Student: The target is thioredoxin from Bacillales: MTIYHATDATFHKELQGEGLTVVNFWAPWCGPCRMFAPILEAYDATGSHDVKLIKVNVDENADTASQFGIMGIPATILFKNGEAVDKKVGVMSLEGLKQFVSQHQ

The starting nanobody is: QLQLVESGGGLVQPGGSLRLSCEASGFTLSNGRDYWYRQAPGKQRELVAFITKGGTTNYADSVKGRFTISRDNAKNTVYLQMNSLRPEDTAIYYCAKWVDGSNRIWRYWGKGTPVTVSS

Computed backbone of the complex, before any changes:
Amino acid sequence: MTIYHATDATFHKELQGEGLTVVNFWAPWCGPCRMFAPILEAYDATGSHDVKLIKVNVDENADTASQFGIMGIPATILFKNGEAVDKKVGVMSLEGLKQFVSQHQ
Amino acid sequence: QLQLVESGGGLVQPGGSLRLSCEASGFTLSNGRDYWYRQAPGKQRELVAFITKGGTTNYADSVKGRFTISRDNAKNTVYLQMNSLRPEDTAIYYCAKWVDGSNRIWRYWGKGTPVTVSS
Repeated sequence: MTIYHATDATFHKELQGEGLTVVNFWAPWCGPCRMFAPILEAYDATGSHDVKLIKVNVDENADTASQFGIMGIPATILFKNGEAVDKKVGVMSLEGLKQFVSQHQ
Repeated sequence: QLQLVESGGGLVQPGGSLRLSCEASGFTLSNGRDYWYRQAPGKQRELVAFITKGGTTNYADSVKGRFTISRDNAKNTVYLQMNSLRPEDTAIYYCAKWVDGSNRIWRYWGKGTPVTVSS
């Protein structure tokens, strides 16, 4: 499994397809985002491999962040078959992230 | 209570200049980064410029060489000097700051100041 880093140019294409996609909006200067990054990596390494993980840097990809009305980071949006189905702002524990995703499986 | 108040917008001819100001109050938990965005009618809000806590600046390609962001910490005010204005710069201009929290950070917007570049 690989965590994809989408840009304004690639985001729509990376989101297309069937299944679940977790999209994390972050910035390198964001303390809580740095706390959440290893949790995302742990989820990728030990969690279900049926779920695609995408990260979007909000400073480098402001158009994508604006499209989804990102007002707080880290922000995590769950997409099912390309459509947003849930959103959570703030750091989640690994178990919280598993539960966030499993609610829509 | 947090406030961001933009001013300095208006109607200006192409090639003209405007200086926007954004006065901040109540931002004791800010990460020190200041942002200018703009939103033209029917378009998404887009980043114009930002300045980091350390003073490093960044600009959208469409405004490089024409716009300058600066900050006066003593007055708690960020500025956007806009030179060589073009009709495509017509938009509502917003300043923004991020407010730090323990679990997340939030972006706070001003109410905006309109800029119209027209003959």

Tutor: Every structure and binding outcome here is predicted, not measured.

Student: What does F50H/I105Q do? The binder's F50, in CDR2, has no steady contact, while I105, in CDR3, rests against target W29, C30 and P32 and shares a backbone hydrogen bond with I73.

Tutor: Predicted affinity decreases, and no reliable pose emerges. Polar glutamine may suit that nonpolar patch poorly, though F50H could also contribute. The starting design remains the parent, the best so far.

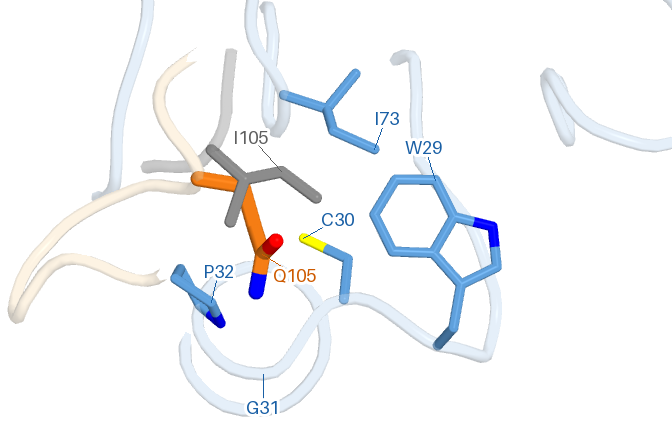
I105Q by target W29, P32 and I73, with the old side chain gray, the new orange and target residues blue. Only one of the repeated predictions is pictured each time, with dashes for its possible hydrogen bonds; the discussion ignores those that don't recur across predictions.

Student: And N31I/R33K in CDR1? Both original residues touch target W29, and R33 forms a salt bridge with target D59.

Tutor: This variant comes out behind in the prediction, its placement uncertain. Lysine keeps the charge but may miss arginine's flat, hydrogen-bonding tip; neither mutation is isolated.

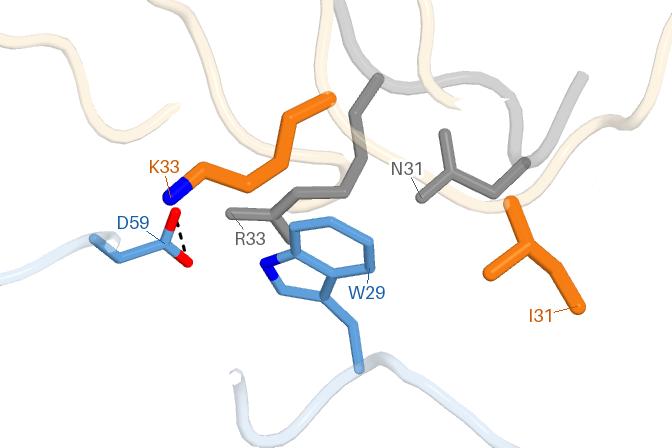
N31I/R33K near target W29 and D59.

Student: What about N31D/R107S? N31 lies against target W29, and CDR3's R107 hydrogen-bonds to the target backbone at I70 and M71.

Tutor: Predicted affinity decreases. There is no trustworthy pose, but serine may be too short to replace arginine's side-chain bond.

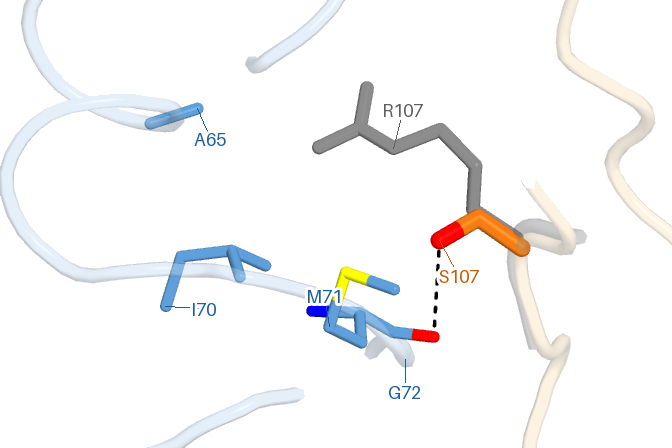
R107S beside target I70 and M71.

Student: W98V changes a CDR3 tryptophan nestled against target W29, G72 and I73. What follows?

Tutor: A decrease in predicted affinity, with no settled pose. Valine probably cannot fill the space the broad ring occupies.

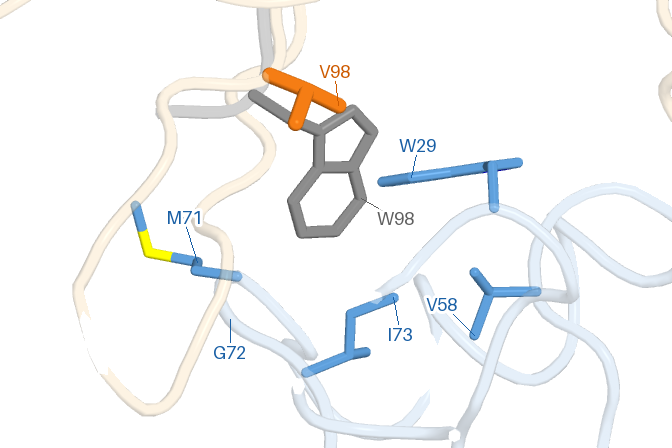
W98V facing target W29, G72 and I73.

Student: How does R33V/R107V fare? R33 contacts target W29 and D59, and R107 bonds to target I70 and M71.

Tutor: It falls behind in the prediction and cannot be placed reliably. Valine offers neither charge nor side-chain hydrogen bonds, which could matter at either position.

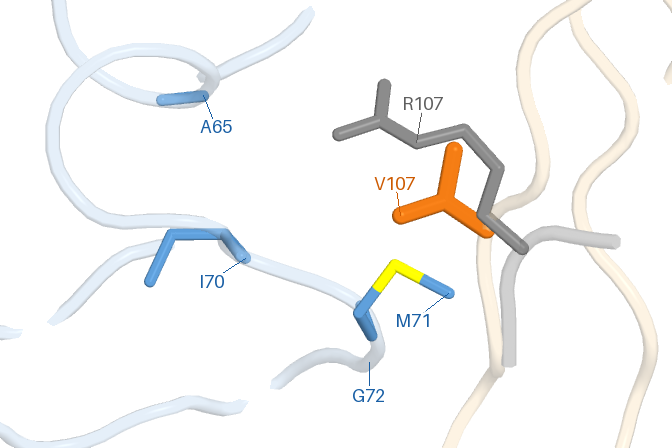
R107V near target I70 and M71.

Student: And W106N, where the CDR3 tryptophan covers target M71 and G72?

Tutor: Predicted affinity is about unchanged, so the parent stays. Asparagine only grazes those residues, and binder N31 loses contact with target W29. The ring seems dispensable in this parent.

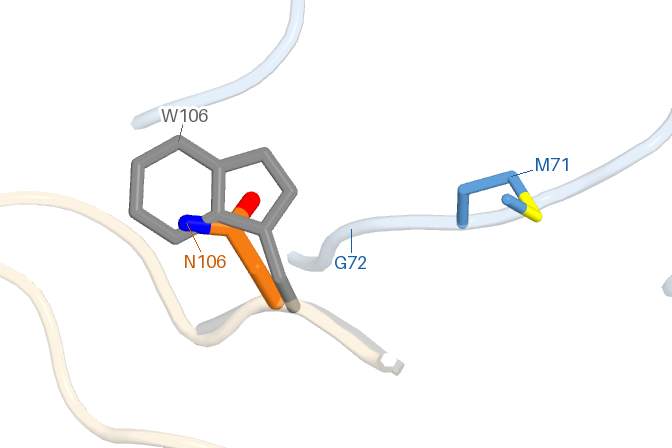
W106N beside target M71 and G72.

Student: What of R104K/R107Y? In CDR3, R104 touches target V89 and bonds to its backbone, while R107 bonds to target I70 and M71.

Tutor: The pair comes out behind in the prediction, without a dependable pose. Either replacement might lose a hydrogen bond that relies on arginine's shape.

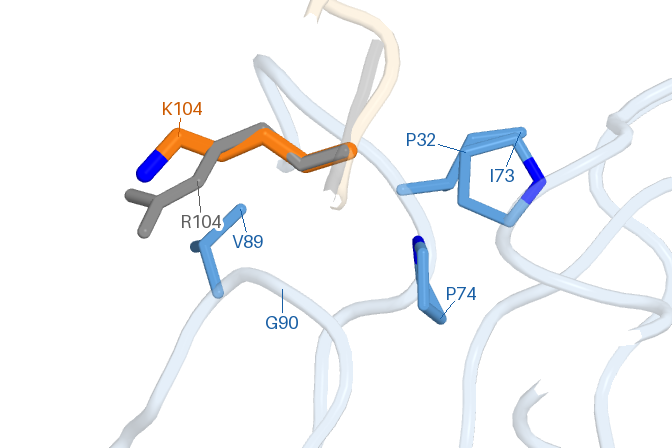
R104K near target V89 and G90.

Student: What happens with I105W, at the isoleucine touching target W29, C30, P32 and I73?

Tutor: Predicted affinity increases, and this becomes the parent. W105 keeps the packing with target W29 and C30 and the I73 backbone bond. Binder Y35 gains a hydrogen bond to target W29 and contact with D59, whose backbone now bonds to framework Y37. Meanwhile, R33 loses its salt bridge, N31 leaves target W29, and W98 leaves target G72. The larger ring may seat the whole nanobody differently.

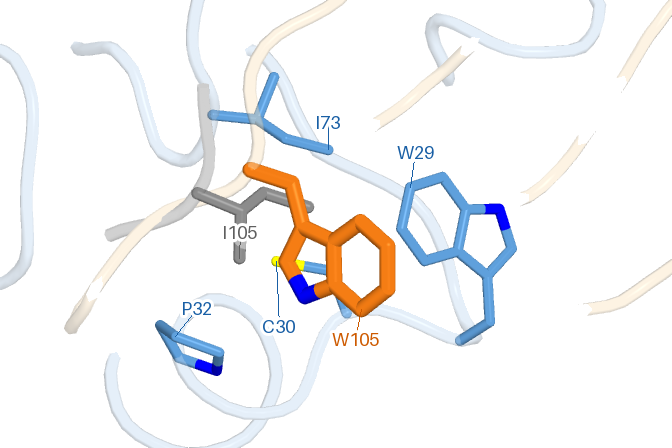
I105W against target W29, C30, P32 and I73.

Student: And T56S/N103D? T56, in CDR2, has no steady contact, and N103, in CDR3, now only brushes target P32 and P74.

Tutor: This variant comes out far ahead in the prediction, and both mutations are carried forward. S56 still lacks steady contact and D103 brushes the same residues, so the contacts do not explain the gain.

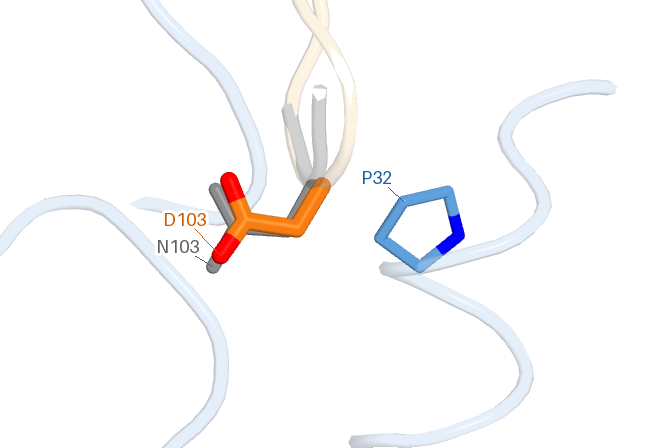
N103D near target P32.

Student: What about Y35I/W105S? CDR1's Y35 hydrogen-bonds to target W29 and D59, and W105 lies against target W29 and C30.

Tutor: Predicted affinity decreases sharply. I35 makes no steady contact, and S105 keeps only the backbone bond to target I73. Framework Y37 and Q44 release target D59 and D8, although CDR3 gains bonds to target V89 and V91. Losing the two rings probably costs more than those bonds repay.

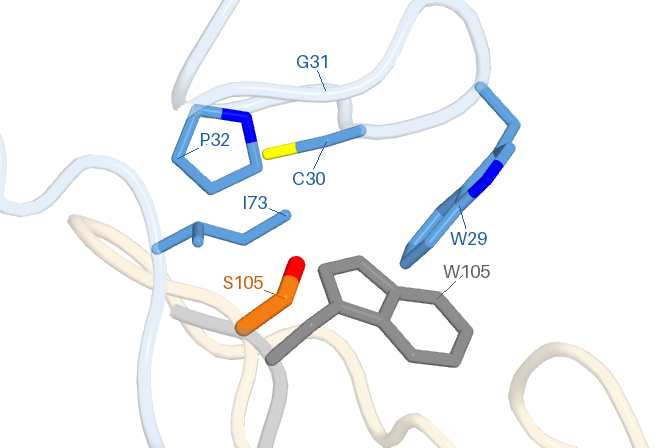
W105S by target W29, C30 and I73.

Student: W105I/R107S changes that same tryptophan and the arginine now bonded to the target backbone at V58 and M71. The result?

Tutor: It lands far behind in the prediction, with no reliable pose. Reduced packing and a lost side-chain bond could both contribute.

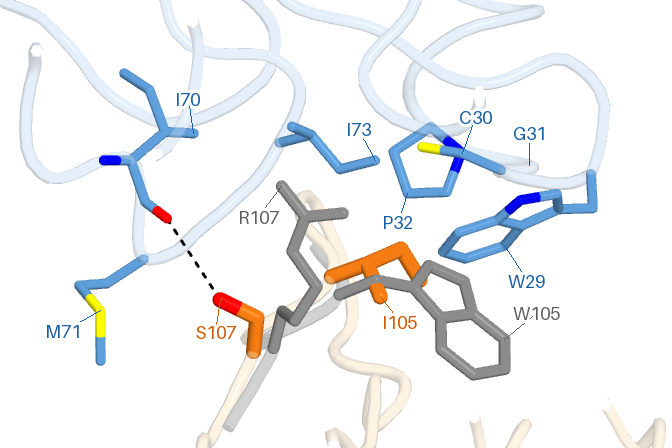
W105I/R107S near target W29, C30 and M71.

Student: And W105I/W106D? These tryptophans cover target W29 and C30, and M71 and G72, respectively.

Tutor: Predicted affinity decreases greatly. I105 touches target W29, C30 and P32 and keeps its backbone bond, but D106 hardly reaches target M71 and G72. Binder Y35 also loses its contacts, consistent with W105 supporting them, though aspartate may add its own cost.

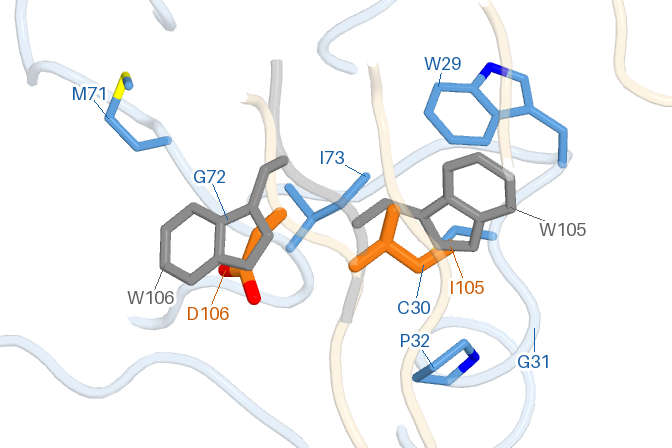
W105I/W106D beside target W29, P32, M71 and G72.

Student: How about D103N/Y108D in CDR3? D103 skims target P32 and P74, and Y108 has no steady contact.

Tutor: The prediction puts it far behind and leaves the pose unresolved. Those sparse contacts do not explain why. Reversing N103D may matter, or Y108 may support the loop.

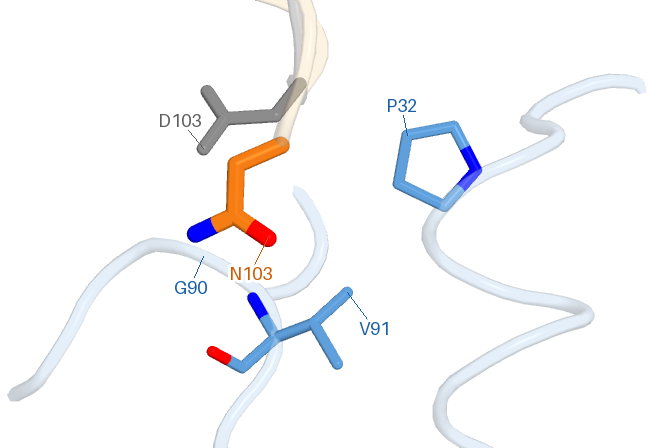
D103N near target P32, G90 and V91.

Student: What does W105L/R107L do? W105 meets target W29 and C30, and R107 bonds to target V58 and M71.

Tutor: Predicted affinity decreases steeply. L105 contacts target W29, C30, P32 and I73, and L107 contacts target M71. Both keep their backbone pairing, but the bond to target V58 disappears. R33 regains its salt bridge while Y35 and Y37 lose contacts, suggesting a slide toward the starting arrangement.

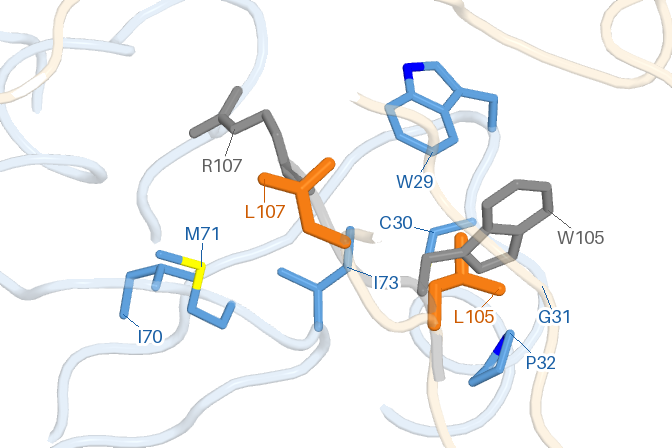
W105L/R107L by target W29, P32, M71 and I73.

Student: And S102D/D103T? Both CDR3 residues lightly touch target P32, and D103 also skims target P74.

Tutor: This one comes out far behind in the prediction. D102 has no steady contact and T103 just grazes target P32, so contacts say little. The aspartate's exact position might affect the loop's shape.

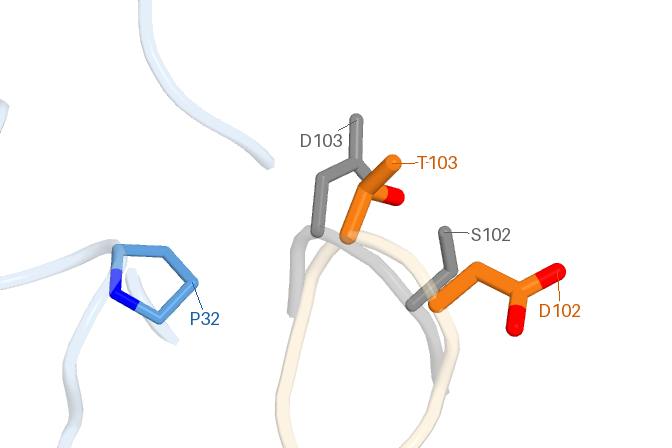
S102D/D103T near target P32.

Student: What about W98H/W106T? W98 now sits against target W29, V58 and I73, and W106 against target M71 and G72.

Tutor: There is a large decrease in predicted affinity, and no credible pose. The earlier single mutations point toward lost packing at 98, but they come from a different parent.

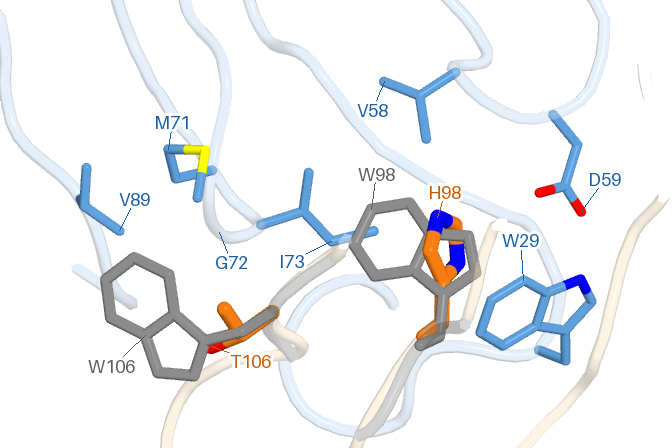
W98H/W106T among target W29, V58, M71 and I73.

Student: And W98L/W105F? Both tryptophans touch target W29, with W98 also reaching target V58 and I73, and W105 target C30.

Tutor: The variant trails far behind in the prediction, its placement uncertain. Both replacements are hydrophobic, so tryptophan's size or shape probably matters at one or both sites.

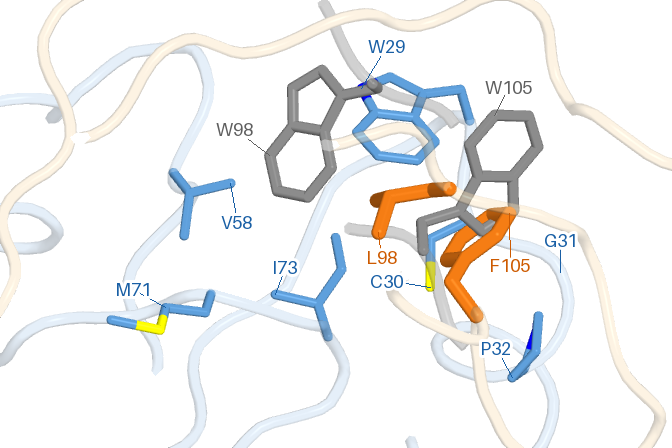
W98L/W105F around target W29, C30, V58 and I73.

Student: How does L29S/R104V fare? The binder's L29, in CDR1, has no steady contact, and R104 leans on target V89.

Tutor: Predicted affinity increases, and both mutations are kept. V104 fits against target G72, I73 and V89, and R107 adds packing with target V58. A compact nonpolar side chain plausibly suits that patch, although binder S29, still without steady contact, could help indirectly.

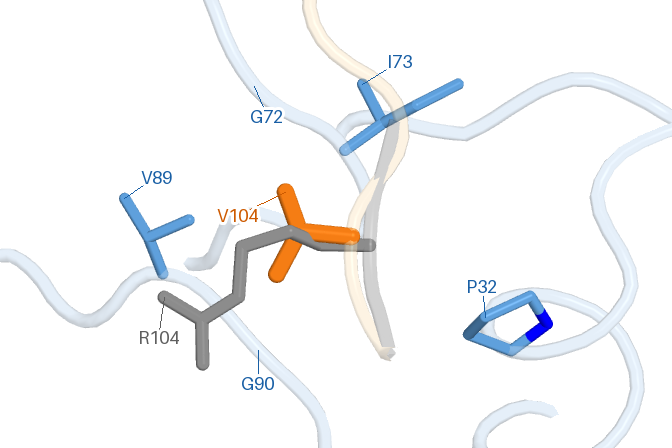
R104V beside target G72, I73 and V89.

Student: Which design is best overall?

Tutor: The one carrying L29S/T56S/N103D/R104V/I105W, which has a confidently modelled interface and comes out far ahead of the start in the prediction: QLQLVESGGGLVQPGGSLRLSCEASGFTSSNGRDYWYRQAPGKQRELVAFITKGGSTNYADSVKGRFTISRDNAKNTVYLQMNSLRPEDTAIYYCAKWVDGSDVWWRYWGKGTPVTVSS

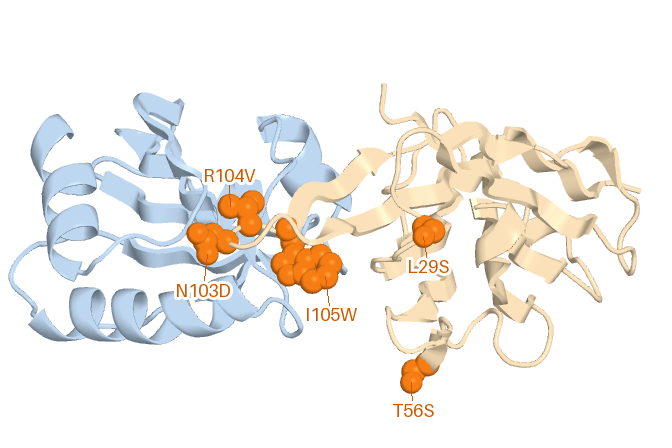
The final complex, with the target pale blue, the binder pale orange and side chains that differ from the start as orange spheres.

Student: So what does this target want from a binder?

Tutor: The predictions favor a CDR3 that pairs its backbone with target M71 and I73 and covers the nonpolar surface nearby. That means tryptophans at 98 and 105 against target W29, and arginine at 107 reaching the target backbone at V58. W106 covers target M71, G72 and V89, though it is replaceable in the starting design. Valine at 104 and aspartate at 103 also appear favored, but neither is tested alone.

Outside CDR3, the favored arrangement uses tyrosines at 35 and 37 to hydrogen-bond around target W29 and D59, with framework Q44, R45 and W109 meeting target D8, D63 and A62, respectively. The predictions argue against shrinking 98 or 105, even to other hydrophobic residues, and, on the evidence of paired mutations only, against replacing R33, Y35, D103 or R107.